# Antibody variants against an inhibitor I9 domain protein

The target is an inhibitor I9 domain-containing protein from Tremellales, possibly a single domain of it. The binder, an antibody Fv, sits on a largely helical site bordered by loops and strands.

Target: MADKKVIMQFKKSASAEDKARIVDSLKAKGAQIHNDDNINSRIMPFISLTLPVDHYEGLKAECVDGSHSVVENLEEDQEMRIQA

Starting Fv: VH: DVQLQESGPSLVKPSQTLSLTCSVTGDSVSSGLWSWIRKFPGNRLEYMGYVNQNGNTVYNPSLKSRISITRDTSKNQYYLDLNSVTTEDTATYYCANYLYSYWGQGTLVTVSA VL: DIVLTQSPATLSVTPGNSVSLSCRASQSVFSYFHWYQQKSHESPRLLIKYAKLSVSGIPSRFSGSGSGTDFTLSINSVETEDFGMYFCQQDLGPPGTFGGGTKLEIK

Numbering is sequential along each chain, and antibody residues are labelled heavy or light. All structures and changes in binding come from computational prediction, with nothing measured at the bench.

At the start, the heavy chain gathers around target A28, K29 and G30, where a helix ends. Light F30 lies against target D18, R21, I22 and V70, and light D91 forms a salt bridge with target K29. Each variant is built on the best design so far, the incumbent.

## Variant 1

G to E at heavy position 32, Q to P at heavy 53 and Y to F at light 32 give a poorer predicted binder. Proline gives up glutamine's hydrogen bond to the target G30 backbone, while the glutamate only grazes target M1. Light F32 keeps target I22 and adds L26. The lost bond may outweigh that packing, and the starting design remains the incumbent.

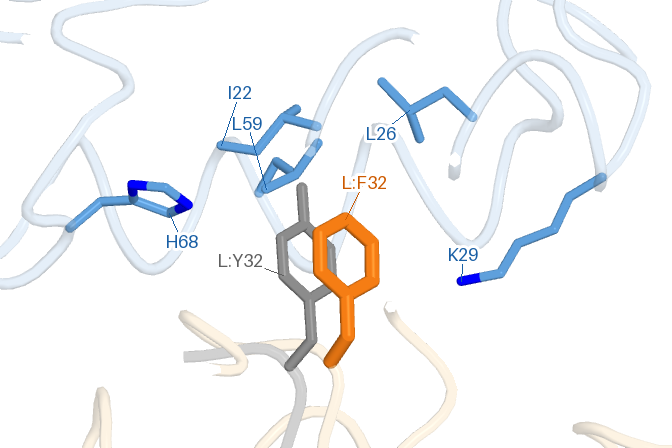
Y to F at light 32, with the old side chain gray, the new one orange, and target residues including I22 and L26 blue. Each close-up shows one of several predicted models, with close polar atoms joined by dashes; some don't hold up in repeat predictions, and the text doesn't count them.

## Variant 2

With Y to F at light position 32 and D to Q at light 91, predicted affinity is lower. Light F32 rests against target I22 and L59. Light Q91 retains a backbone hydrogen bond to target K29, but a neutral amide cannot keep the salt bridge, a plausible source of the loss.

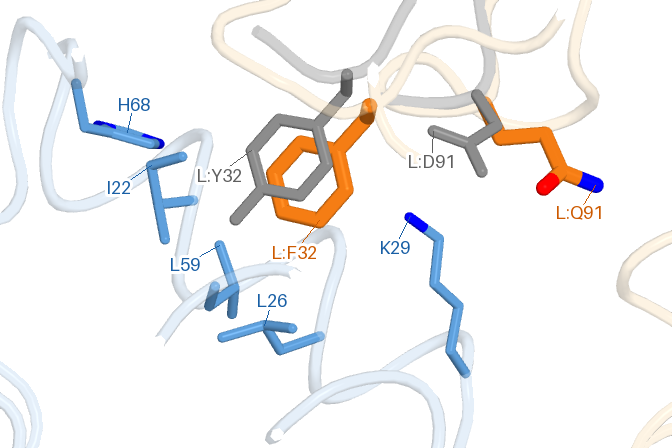
Y to F at light 32 and D to Q at light 91, with target I22, K29 and L59.

## Variant 3

L to N at heavy position 33, Y to G at heavy 100 and Y to F at light 32 make a better predicted binder. Where leucine lay against target K29, asparagine hydrogen-bonds to its backbone, a sensible match for a helix end. Light F32 adds target L59 to I22, and heavy 100 has no stable contact before or after. Heavy Q53 also moves from target G30 to D3 and P52. No single substitution can be credited, and all three pass into the new incumbent.

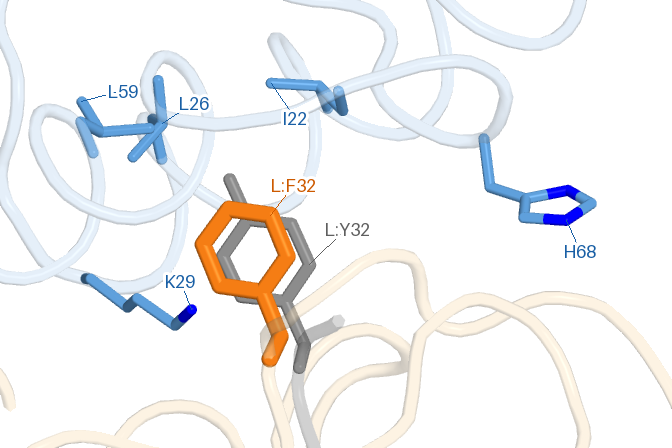
Y to F at light 32 among target I22, L26 and L59.

## Variant 4

The substitutions are Q to M at heavy position 53, S to Q at light 28 and D to W at light 91, and predicted affinity is far lower. The antibody cannot be placed reliably, so its new contacts are unknown. Methionine lacks the amide that bonded to target D3, and tryptophan puts uncharged bulk where an acid paired with target K29. Either could contribute.

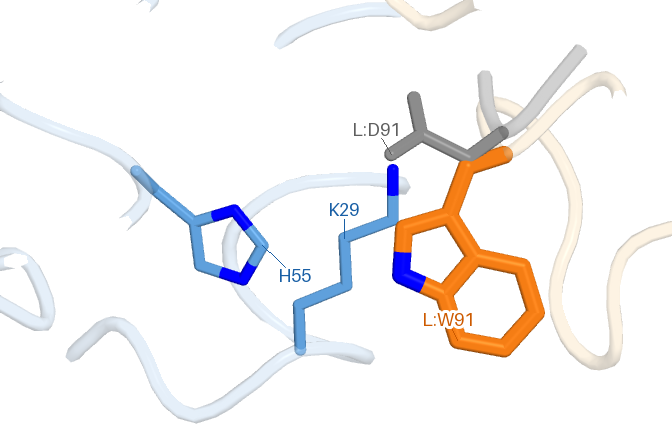
D to W at light 91, with target K29 and H55.

## Variant 5

Q to Y at heavy position 53 with D to Q at light 91 is predicted to be severely damaging. Again no trustworthy binding arrangement emerges. The side chains that paired with target D3 and K29 are both replaced, as in variant 4, which suggests that losing them together is costly.

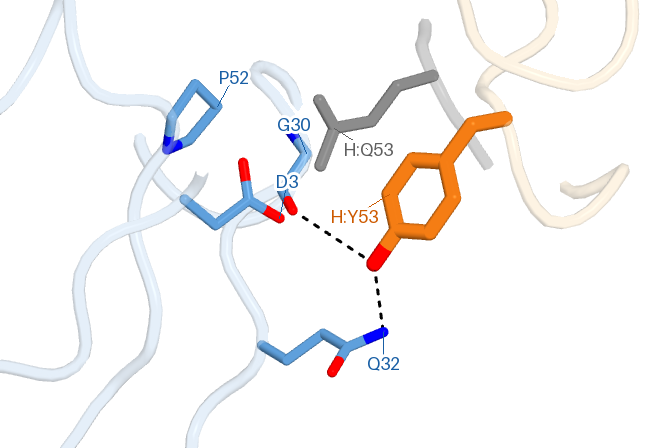
Q to Y at heavy 53, with target D3, G30 and P52.

## Variant 6

After F to A at light position 32 and K to R at light 49, the modelled interface deteriorates. Alanine falls short of target I22 and L59, the hydrophobic side chains that the ring covered. Arginine keeps the positive charge at this framework position but does not maintain lysine's salt bridge to target E57.

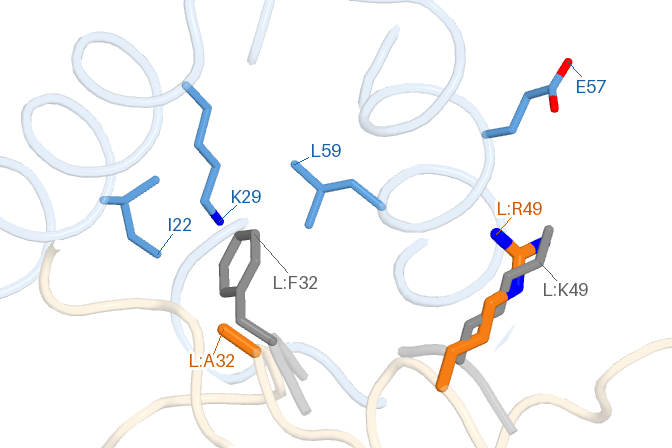
F to A at light 32 and K to R at light 49, with target I22, E57 and L59.

## Variant 7

Y to F at heavy position 50 and K to S at light 49 are predicted to be tolerated, with no clear gain, so the incumbent stays. Heavy F50 loses the hydrogen bond to the target A28 backbone but lies against A28 and K29. Serine drops the bridge to target E57. Both polar contacts seem dispensable here, pointing to the missing ring as the likelier problem in variant 6.

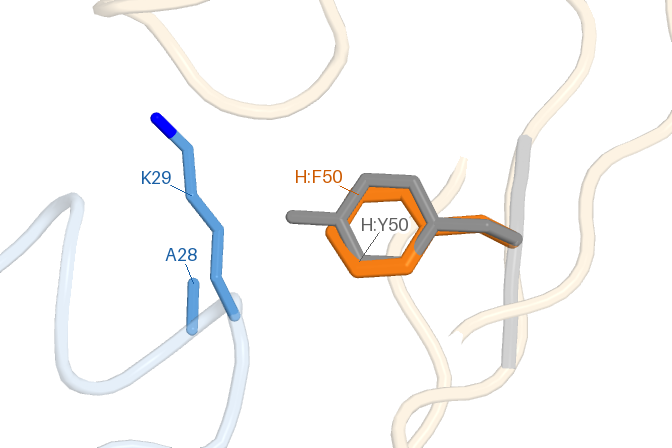
Y to F at heavy 50 beside target A28 and K29.

## Variant 8

Carrying Y to D at heavy position 50 and F to A at light 32, this variant is predicted to bind more weakly. Neither shorter side chain holds a contact, whereas the rings met target A28, I22 and L59. The antibody shifts, and heavy N33, N52 and Y98 lose contacts at target A28 and K29. The rings may help seat it on this helix end.

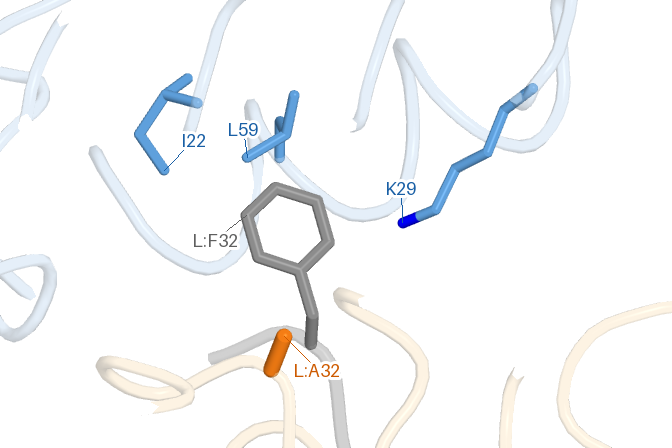
F to A at light 32, with target I22, K29 and L59.

## Variant 9

N to D at heavy position 54 and K to Y at light 49 yield a much poorer predicted binder. Heavy 54 remains marginal, brushing target Q32, while light Y49 trades the bridge to target E57 for a glancing contact with D54. Heavy Q53 leaves target P52. Since variant 7 tolerates losing that bridge, these contacts do not readily explain so large a drop.

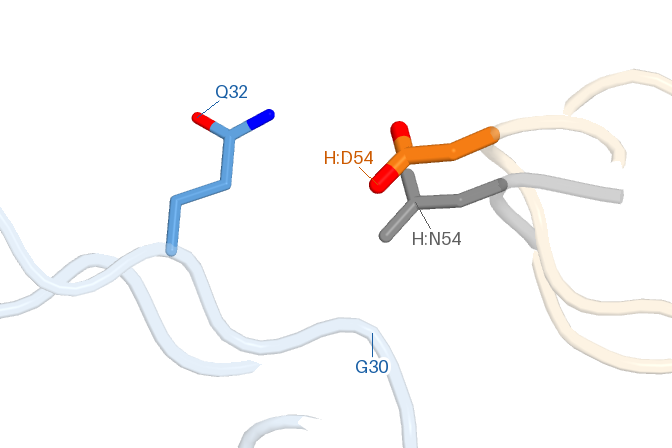
N to D at heavy 54 near target G30 and Q32.

## Variant 10

Predicted affinity is the outcome assessed for three heavy-chain substitutions, N to L at position 33, N to F at 52 and Q to P at 53, and it is lower. Their hydrogen bonds to the target K29 backbone, the A28 backbone and D3 disappear. Heavy F52 does settle against target K29 and G30, but hydrophobic contact appears a poor exchange for polar pairing here.

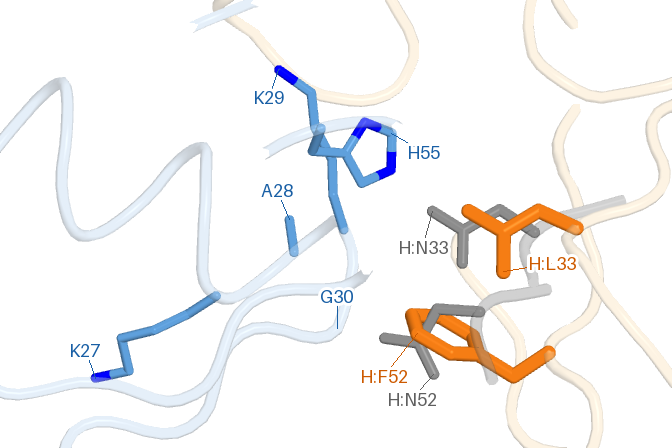
N to F at heavy 52 and N to L at heavy 33, with target A28, K29 and G30.

## Variant 11

Y to F at light position 50 and L to I at light 53 leave predicted affinity essentially unchanged, and neither is kept. The ring still covers target G58, although its hydrogen bond to H55 is gone, and isoleucine meets target A61 as leucine did. Covering these small residues may matter more than the hydroxyl does.

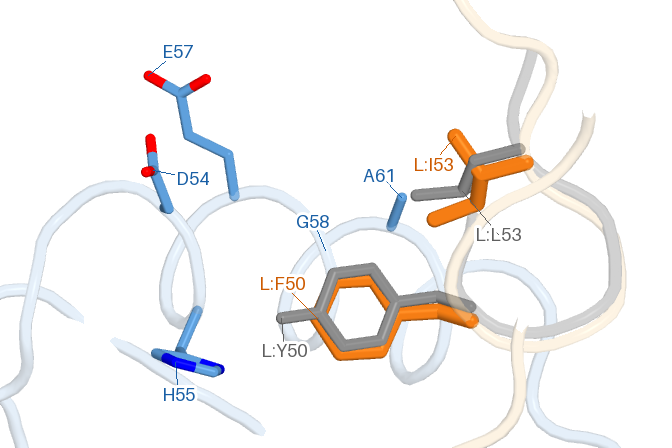
Y to F at light 50 and L to I at light 53, with target H55, G58 and A61.

## Variant 12

With Y to W at heavy position 50, F to V at light 32 and Y to V at light 50, the modelled interface deteriorates sharply. Heavy W50 meets target K29 instead of A28, and heavy N52 loses its bond to the target A28 backbone. Light V32 lets go of target I22 and L59. Light V50 touches target G58 and E62 but cannot bond to H55. Poorly matched side-chain sizes are a plausible cause.

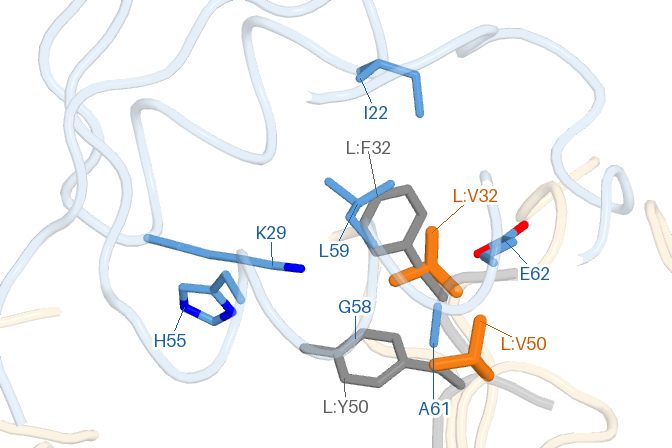
Y to V at light 50 and F to V at light 32, with target I22, G58 and L59.

## Variant 13

V to F at heavy position 58 and G to D at light 93 are together predicted to be advantageous. Phenylalanine lies against target A28, which valine scarcely reached. Aspartate forms a salt bridge with target R21, where glycine offered no contact. Light F32 and D91 also close in on target K29. Either substitution could drive the gain, and both join the incumbent.

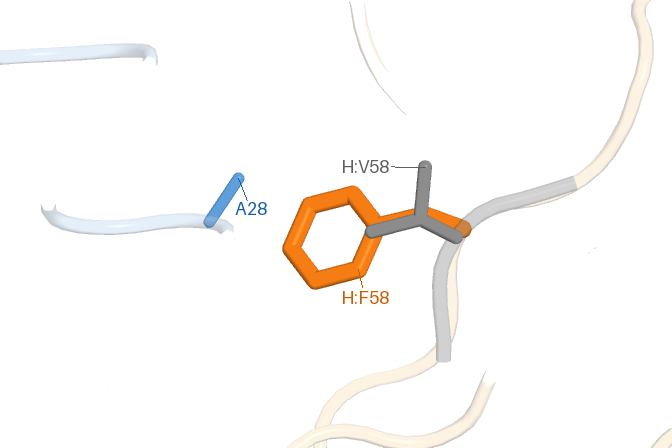
V to F at heavy 58 beside target A28.

## Variant 14

Y to G at heavy position 50 and N to R at heavy 52 produce a variant predicted to bind far more weakly. Arginine bonds to the backbone of target K29 as well as A28, but glycine removes the ring from A28. Heavy F58 loses that target residue too, and heavy N33 and Q53 lose their bonds to target K29 and D3. The added bond apparently cannot offset this wider disruption.

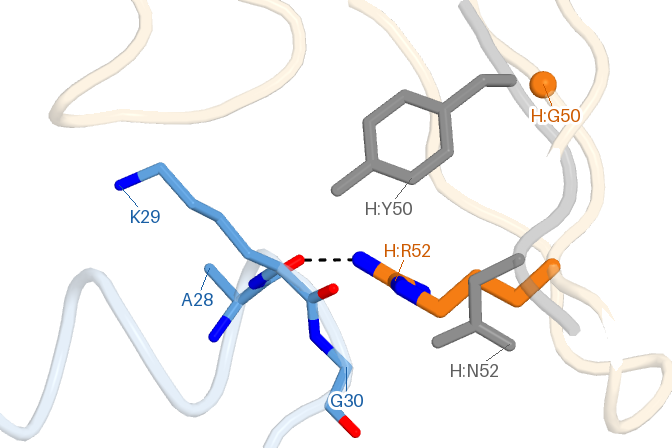
N to R at heavy 52 and Y to G at heavy 50 near target A28, K29 and G30, with the old binder laid onto the new pose.

## Variant 15

For N to D at heavy position 33, S to D at light 28 and S to M at light 31, predicted affinity is much lower. Aspartate cannot donate a side-chain hydrogen bond, and heavy 33 loses its link to the target K29 backbone. Light D28 only skims target R21 and S69. Light M31 extends from target E62 to L59 and H68, yet this broader contact does not rescue the combination.

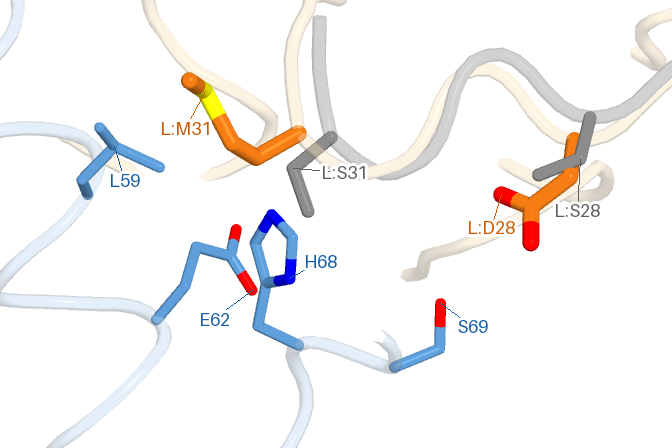
S to M at light 31 and S to D at light 28, with target L59, E62, H68 and S69.

## Variant 16

N to D at heavy position 33 with L to I at heavy 99 is predicted to be damaging. The bond to the target K29 backbone again goes, and isoleucine loses leucine's contact with target D54. Together with variants 10 and 15, this suggests that heavy 33 is best served by a hydrogen-bond donor, although it never changes alone.

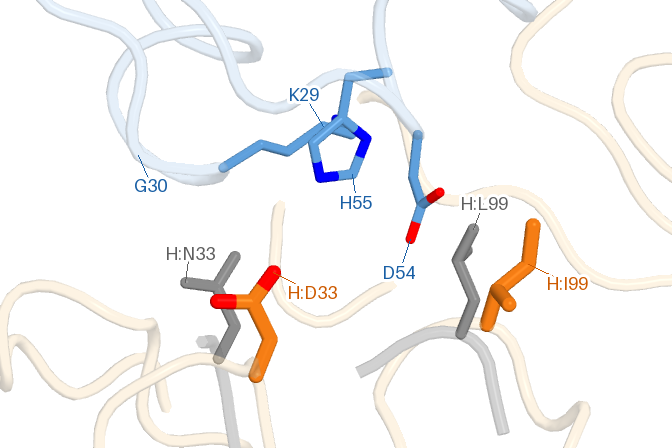
N to D at heavy 33 and L to I at heavy 99, with target K29, D54 and H55.

## Variant 17

With S to L at light position 28 and A to V at light 51, the modelled interface improves, and both are kept. Leucine makes no lasting contact where serine brushed target R21. Valine reaches target E62, which alanine did not. Elsewhere, heavy L99 meets target H55, light F30 gains a backbone hydrogen bond to target H68, and light K49 pairs with target D54. The benefit may therefore be partly indirect.

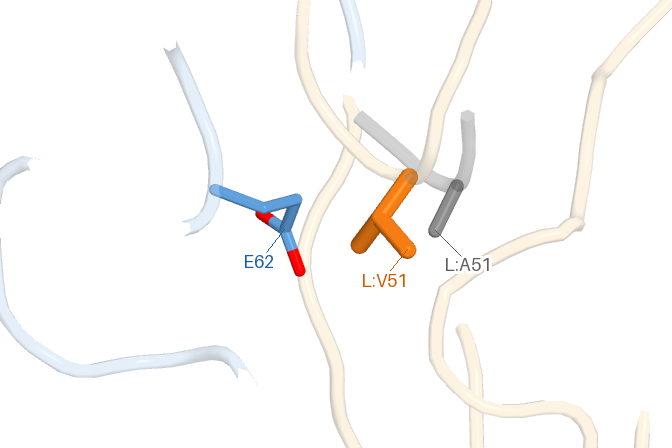
A to V at light 51 beside target E62.

## The final design and what the target favors

Variant 17 is the best overall and is predicted to bind far more tightly than the start. It carries heavy N33, F58 and G100, with light L28, F32, V51 and D93.

Final Fv: VH: DVQLQESGPSLVKPSQTLSLTCSVTGDSVSSGNWSWIRKFPGNRLEYMGYVNQNGNTFYNPSLKSRISITRDTSKNQYYLDLNSVTTEDTATYYCANYLGSYWGQGTLVTVSA VL: DIVLTQSPATLSVTPGNSVSLSCRASQLVFSFFHWYQQKSHESPRLLIKYVKLSVSGIPSRFSGSGSGTDFTLSINSVETEDFGMYFCQQDLDPPGTFGGGTKLEIK

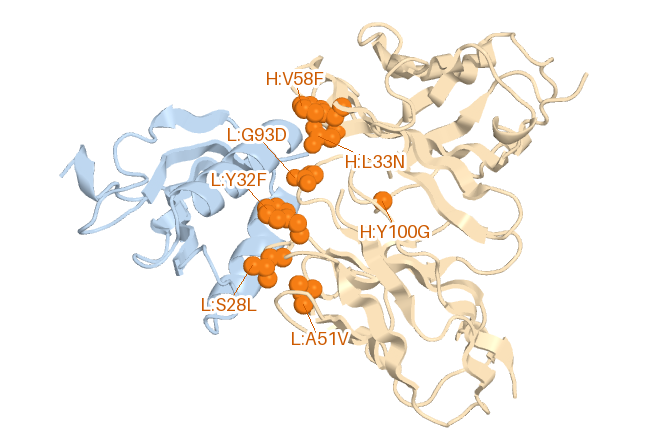
The final complex, with the target pale blue, the binder pale orange and side chains that differ from the start as orange spheres.

Because substitutions come in groups, preferences at single positions are inferences. At the helix end formed by target A28 to G30, the predictions favor neutral hydrogen-bonding amides at heavy 33, 52 and 53, flanked by tyrosine or phenylalanine at heavy 50 and phenylalanine at heavy 58. They favor acids at light 91 and 93, opposite target K29 and R21.

The favored packing comes from rings at light 30 and 32 around target I22, at light 50 over target G58 and at heavy 98 against target K29 and H55, with aliphatic side chains at light 51 and 53 meeting target E62 and A61. The predictions disfavor combinations that strip the ring from light 32 or heavy 50, neutralize light 91, put aspartate at heavy 33 or 54, or exchange the heavy-chain amides for hydrophobic side chains.